A tryptophan on a β-strand, in a patch rich in aromatic side chains, marked the binding site on the target, a HicB-like antitoxin domain-containing protein from Pantoea.

Target sequence: MRYPIYIHRTDTGTYSGFVPDIQGCFFAGDTFNKTIEDAASAIDAHVEFTVNEGGRIPVARTFEIYADDPDCQGGTWAYIDVDLSKYDGRSVN

Starting 77-residue minibinder: SNEEIREEFLEEIDELHEELLEYRDDVAVSVEGGIAILEVGDLEFPNTIREEDLESDFRSFVEVLQEVLKELKEAAQ

The binder's third strand lay against target Trp77, Ala78 and Tyr79, while its second helix reached target Tyr15, Phe32 and Thr76. All structures and outcomes here came from computer models, and none was checked by experiment. Each candidate carried mutations in the binder and was compared with the parent, the best design up to that point.

## Candidate 1

Phe45Pro, Asn47Gln and Glu71Gln were predicted to weaken binding greatly. The complex could not be modelled reliably. In the parent's third strand, Phe45 had rested against target Phe32, Ile36 and Ala78. Proline offers less hydrophobic surface and suits strands poorly, making it a plausible but unisolated cause.

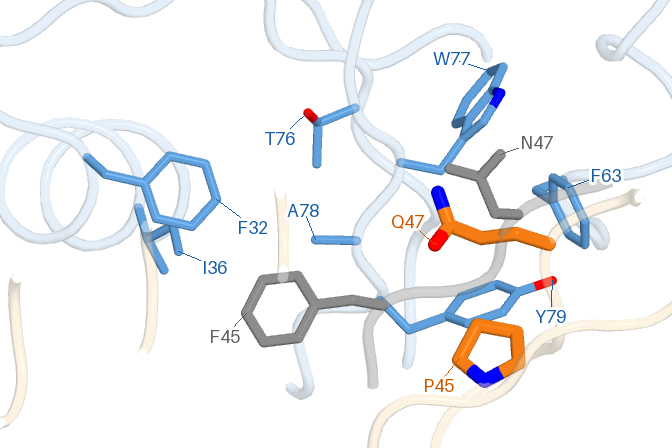
Phe45Pro and Asn47Gln overlaid on the parent's pose near target Phe32, Ile36 and Phe63, with old side chains gray, new ones orange and target residues blue. These views use one predicted model apiece and draw its polar contacts as dashes; a bond that most other predictions lack is treated as absent in the text.

## Candidate 2

Asn47Ile, Arg50Asn and Val64Gln ranked far lower, leaving the binder's placement uncertain. Loop residue Arg50 had formed a salt bridge with target Asp68, and helical Val64 had leaned on target Thr76. Removing the charge or making that helix contact more polar might have contributed.

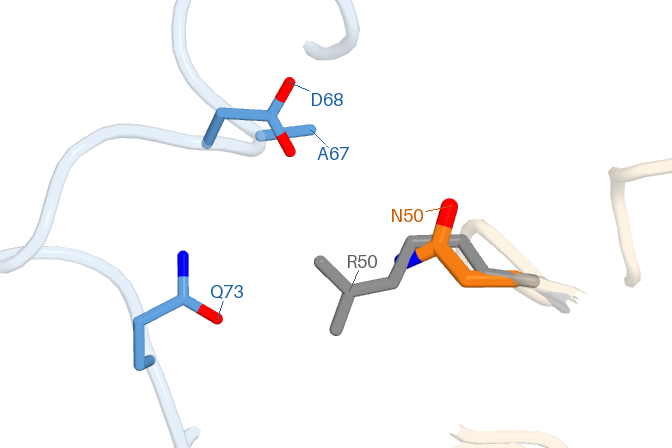
Arg50Asn overlaid on the parent's pose near target Asp68 and Gln73.

## Candidate 3

Asn47Phe with Glu71Asp gave a large predicted loss and no dependable structure. Asn47 had only grazed target Phe63, whereas helical Glu71 had lain against target Phe32 and Asn33. Phenylalanine may have crowded the strand, or the shorter aspartate may have fallen short.

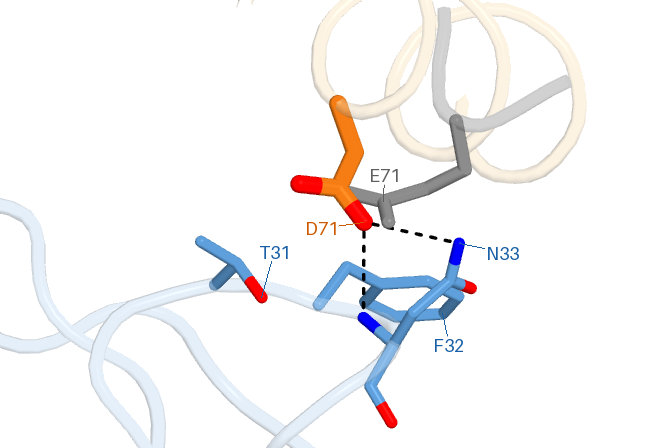
Glu71Asp beside target Thr31, Phe32 and Asn33.

## Candidate 4

Ser60Asn and Val64Thr, both in the second helix, were predicted to strengthen binding, and this candidate became the parent. Ser60 had lacked a steady partner; Asn60 brushed target Gly74, and Thr64 kept valine's contact with target Thr76. Binder Leu43 and Glu67 gained packing on target Ile36 and Tyr15, respectively, perhaps outweighing a new like-charge approach between binder Lys70 and target Arg9.

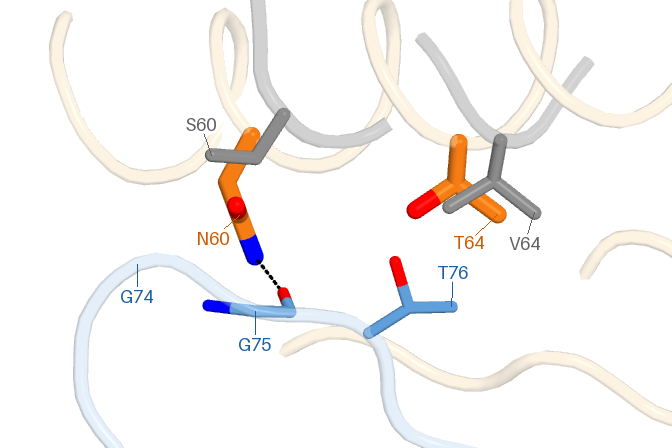
Val64Thr and Ser60Asn near target Gly74, Gly75 and Thr76.

## Candidate 5

With Asp42Glu and Asn60Gln, predicted affinity was essentially unchanged, so the parent stayed. Loop position 42 remained clear of the target. Gln60 hydrogen-bonded to the backbone of target Gly75, but binder Glu71 lost its bond to the target Asn33 backbone, possibly an even trade.

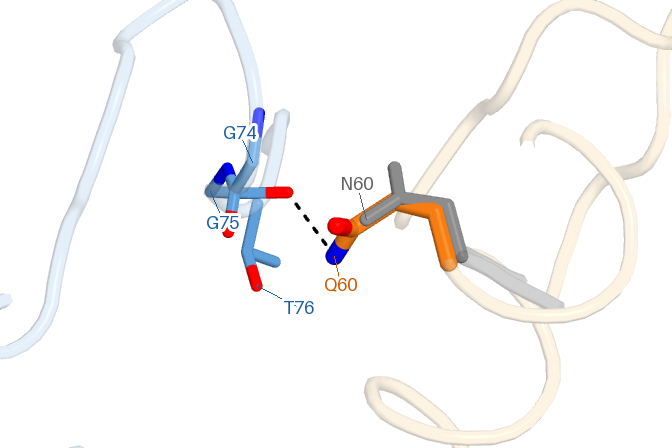
Asn60Gln near target Gly74 and Gly75.

## Candidate 6

Pro46Lys, Asn47Ala and Arg50Gly ranked far below the parent. No trustworthy complex emerged. Pro46 had nestled among target Phe63, Trp77, Ala78 and Tyr79, a hydrophobic setting that probably disfavored lysine's charge. Glycine also removed the side chain that had paired with target Asp68.

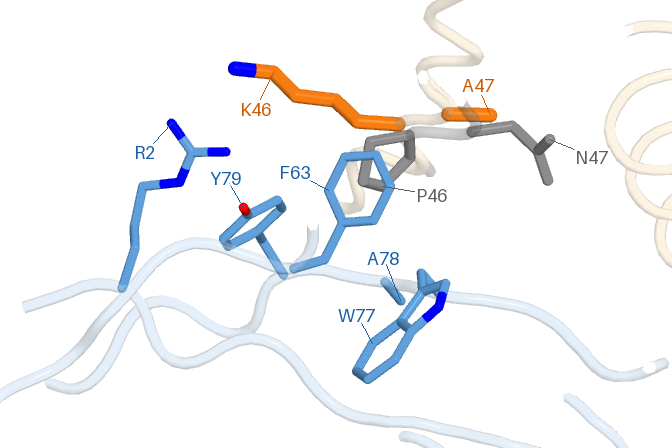
Pro46Lys and Asn47Ala near target Phe63, Trp77 and Tyr79.

## Candidate 7

Predicted affinity was much lower with Leu43Phe, Phe45Gln and Glu67Met, and the binding geometry was unresolved. Glutamine put a polar amide where Phe45 had met target Phe32 and Ile36, while methionine could not replace Glu67's hydrogen bond to target Tyr15. Either could have mattered, as could added bulk at position 43.

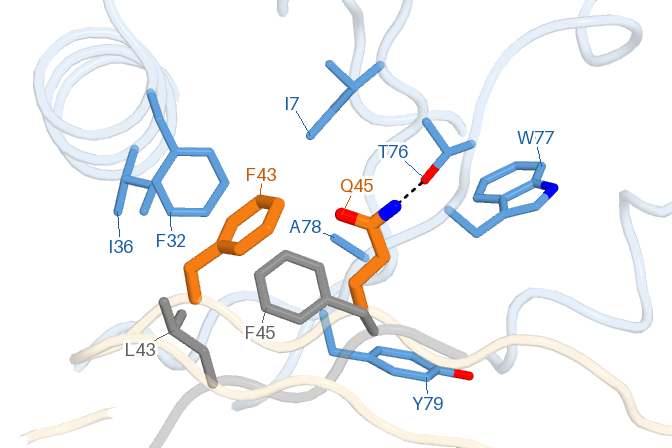
Phe45Gln and Leu43Phe near target Phe32, Ile36 and Ala78.

## Candidate 8

Glu44Ala, Glu67Lys and Glu71Lys brought a large predicted loss, with no credible docking. Strand residue Glu44 had paired with target Arg2, and the two helical glutamates had hydrogen-bonded to target Tyr15 and the Asn33 backbone. Two new positive charges may have been unwelcome with target Arg9 nearby.

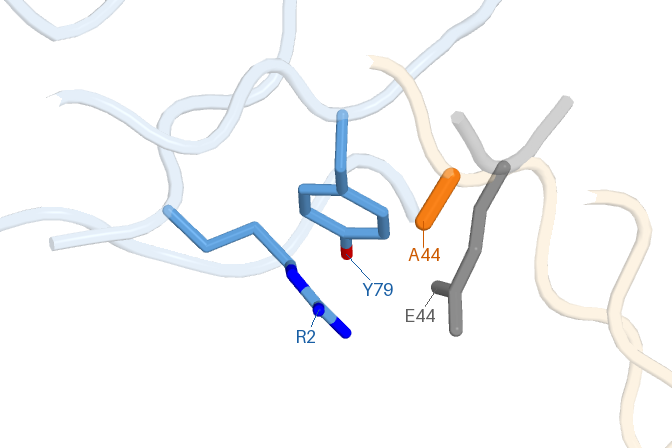
Glu44Ala beside target Arg2 and Tyr79.

## Candidate 9

Thr48Val and Glu67Gln ranked level with the parent and were not kept. On the strand, Val48 retained threonine's contact with target Phe63 and added target Ala67. Gln67 preserved the hydrogen bond to target Tyr15 and the packing on Tyr15 and Phe32, suggesting that a negative charge was unnecessary there.

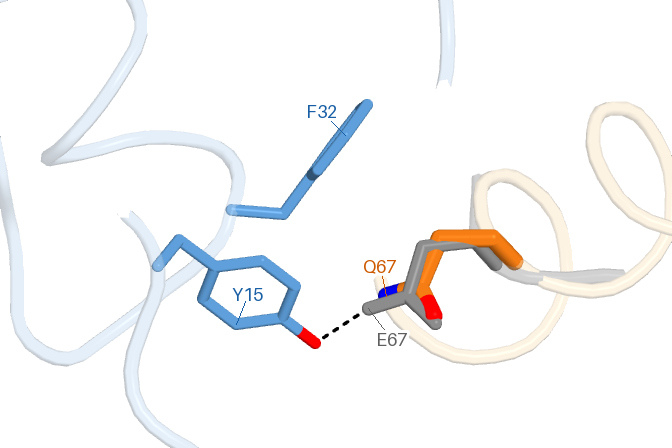
Glu67Gln beside target Tyr15 and Phe32.

## Candidate 10

Glu44Trp and Pro46Ile left predicted affinity about the same and were set aside. Unlike proline, isoleucine has a backbone NH, and Ile46 formed a backbone hydrogen bond with target Trp77. Binder Phe45 and Asn47 also reached target Thr76. These additions may have been offset: Trp44 only skimmed the target, and the salt bridges to target Arg2 and Asp68 disappeared.

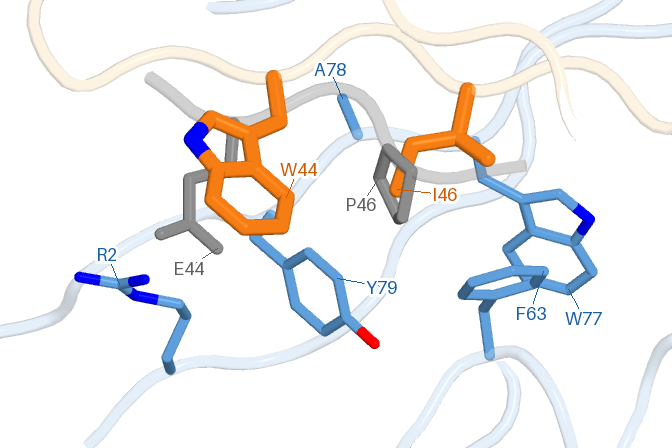
Pro46Ile and Glu44Trp near target Arg2, Trp77 and Tyr79.

## Candidate 11

Pro46Ile, Thr48Val and Thr64Val produced a large predicted gain, making this the new parent. Ile46 packed against target Phe63, Trp77 and Tyr79 and paired backbones with Trp77. Val48 made only light contact, while the restored Val64 touched target Phe32 as well as Thr76. Binder Phe45 and Asn47 again engaged target Thr76, although Glu44 let go of target Tyr79 and Arg50 of target Asp68.

Closer strand pairing with more hydrophobic packing was a plausible explanation. However, Ile46 and Val48 had each appeared in a neutral candidate, so no single mutation could take the credit.

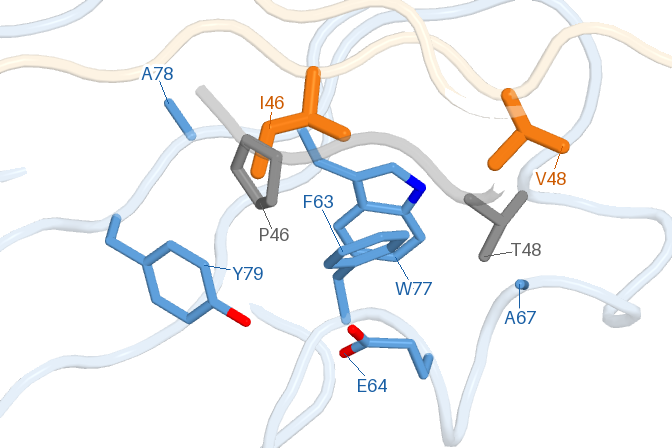
Pro46Ile and Thr48Val near target Phe63, Ala67, Trp77 and Tyr79.

## Candidate 12

Ile46Thr, Glu67Tyr and Glu71Asp were predicted to weaken binding sharply. Thr46 kept the backbone bond but lost packing on target Trp77 and Tyr79. Tyr67 exchanged the hydrogen bond to target Tyr15 for one to target Arg9, and left Phe32. Asp71 lost glutamate's hydrogen bonds to target Phe32 and Asn33, so both strand and helix appeared to loosen.

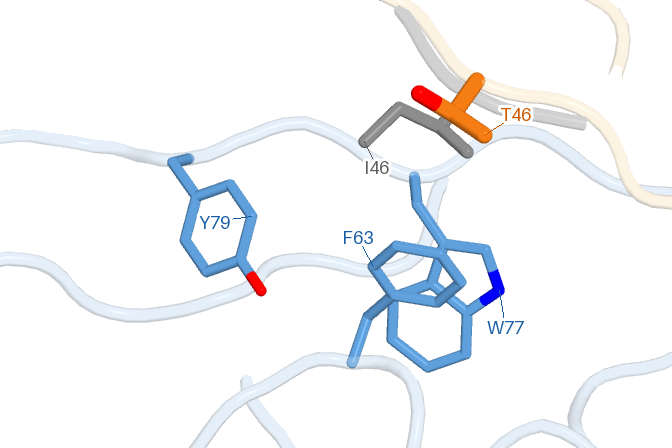
Ile46Thr beside target Phe63, Trp77 and Tyr79.

## Candidate 13

Ile46Gln with Asn60His ranked lower. His60 maintained the hydrogen bond that the parent's Asn60 made to the target Gly74 backbone. Gln46 still paired backbones with target Trp77 but no longer packed against it or Tyr79, making the polar strand substitution the likelier cause.

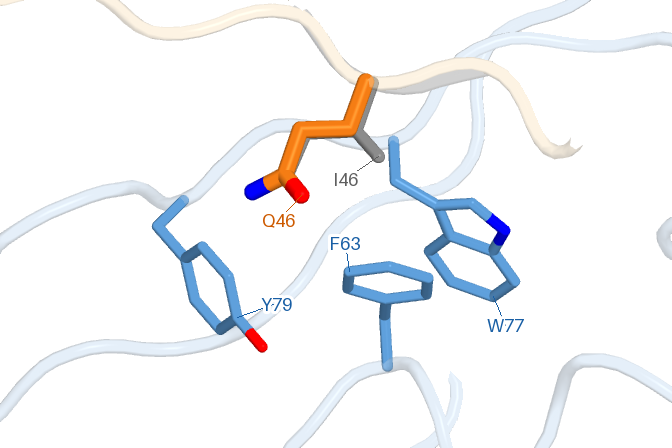
Ile46Gln beside target Phe63, Trp77 and Tyr79.

## Candidate 14

For Leu43Phe and Glu67Pro, predicted affinity was far lower. Phe43, like leucine, made only marginal contact with target Ile36. Pro67 gave up the hydrogen bond to target Tyr15 and the packing on Phe32, and probably distorted the helix. Binder Ile46 also slipped off the target Trp77 side chain.

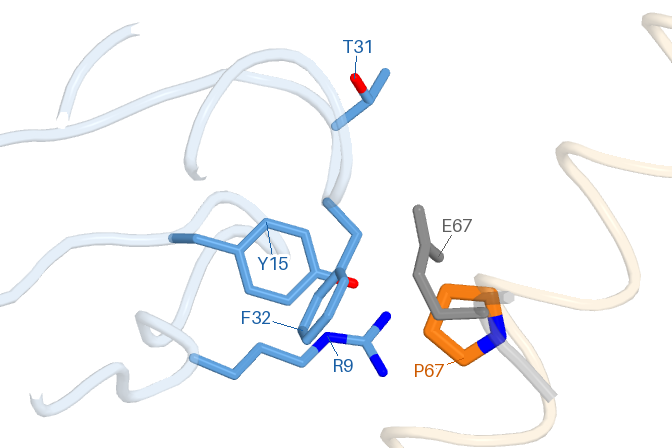
Glu67Pro near target Arg9, Tyr15 and Phe32.

## Candidate 15

Phe45Asp and Glu71Lys gave a large predicted loss, and the model could not settle on a binding mode. Aspartate would have brought charge into the hydrophobic patch around target Phe32, Ile36 and Ala78. Lysine could not accept hydrogen bonds from target Phe32 and Asn33 as glutamate had.

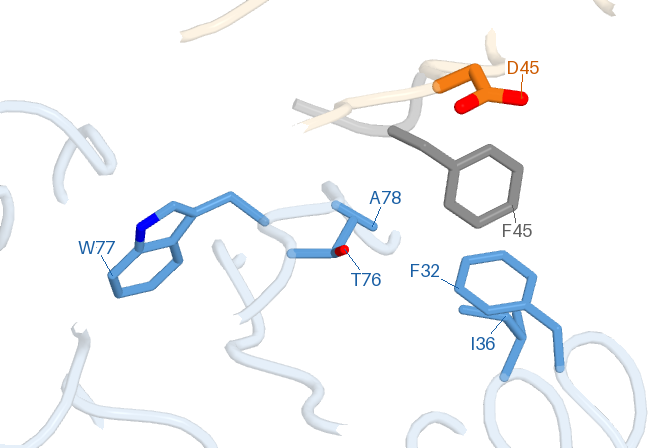
Phe45Asp near target Phe32, Ile36 and Ala78.

## Candidate 16

Ile46Ser and Glu71Asp were predicted to weaken binding. Ser46 retained the backbone bond and the contact with target Phe63, but lost packing on Trp77 and Tyr79. Asp71 kept only a bond to the target Asn33 backbone. Both side chains seemed too short to reproduce the parent's contacts.

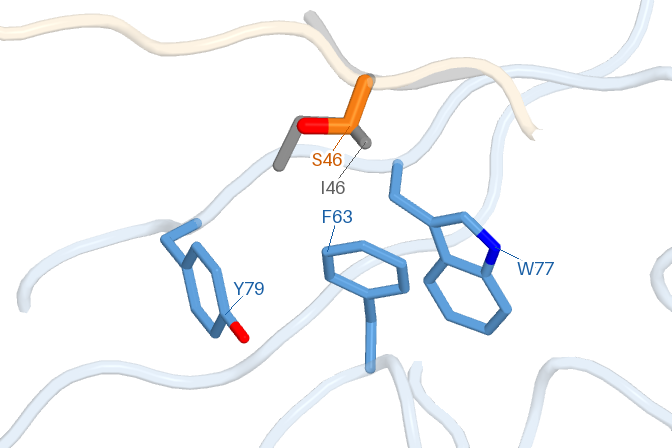
Ile46Ser beside target Phe63, Trp77 and Tyr79.

## Candidate 17

Arg50Gln, Asn60Ile and Glu67Arg ranked below the parent. Gln50 preserved arginine's hydrogen bond to target Gln73, but Ile60 could only pack against target Gly74. Arg67 bonded to the target Asp30 backbone, abandoning the Tyr15 hydrogen bond and Phe32 contact. The new contacts apparently did not repay those lost.

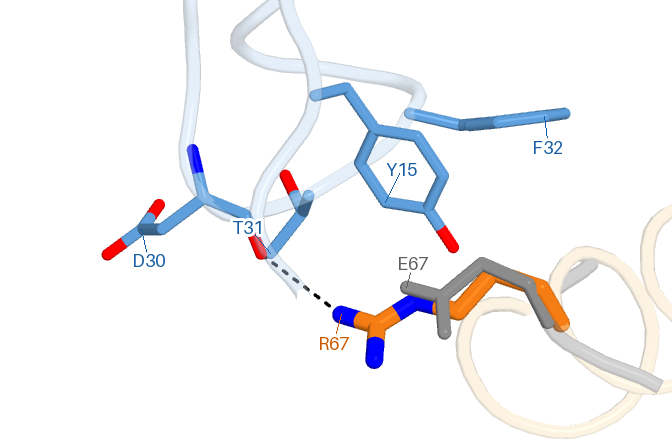
Glu67Arg near target Tyr15, Asp30 and Phe32.

## Candidate 18

Glu44Ala, Phe45Leu and Val68Ala made little difference to predicted affinity, and the parent was retained. Leu45 still packed on target Phe32 and Thr76, though not Ile36 or Ala78. Ala44 lost the salt bridge to target Arg2, and helical Ala68 lost touch with target Phe32. The contacts did not explain why these losses were tolerated.

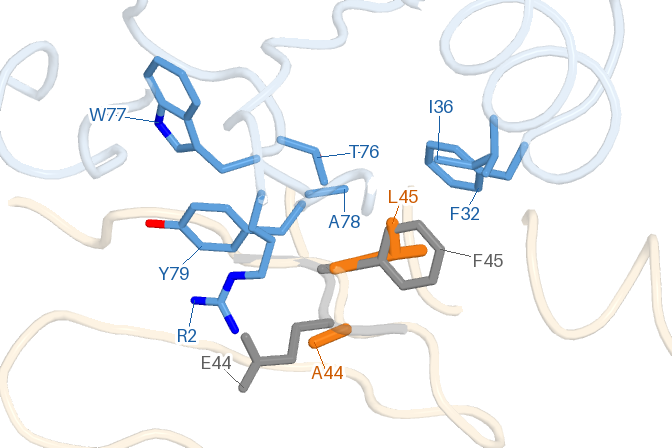
Phe45Leu and Glu44Ala near target Arg2, Phe32 and Thr76.

## The final design

Candidate 11 was the best overall, ranking far higher than the start, with a confidently modelled interface. It carried Pro46Ile, Thr48Val and Ser60Asn; position 64 had returned to valine.

Final sequence: SNEEIREEFLEEIDELHEELLEYRDDVAVSVEGGIAILEVGDLEFINVIREEDLESDFRNFVEVLQEVLKELKEAAQ

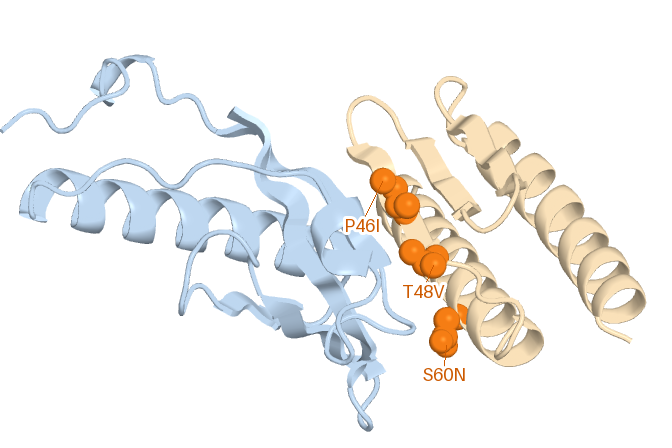
The final complex, with the target pale blue, the binder pale orange and side chains differing from the start as orange spheres.

## What the target wanted

On the binder's third strand, the predictions favored hydrophobic side chains at positions 45 and 46: phenylalanine or leucine against target Phe32, and isoleucine against target Phe63, Trp77 and Tyr79. The backbone bond to Trp77 appeared insufficient without that packing. Binder Asn47 added a hydrogen bond to target Thr76.

On the second helix, they favored a hydrogen-bonding side chain at 60 near the target's glycine loop, and valine or threonine at 64 against target Thr76. Glutamate or glutamine suited position 67, facing target Tyr15, and full-length glutamate suited 71, facing target Phe32 and Asn33. The salt bridges to target Arg2 and Asp68 looked dispensable.

The predictions argued against polar or charged residues at binder positions 45 and 46, proline at 45 or 67, positive charge at 67 or 71, and shortening Glu71. Because every candidate combined mutations, these preferences remained inferences.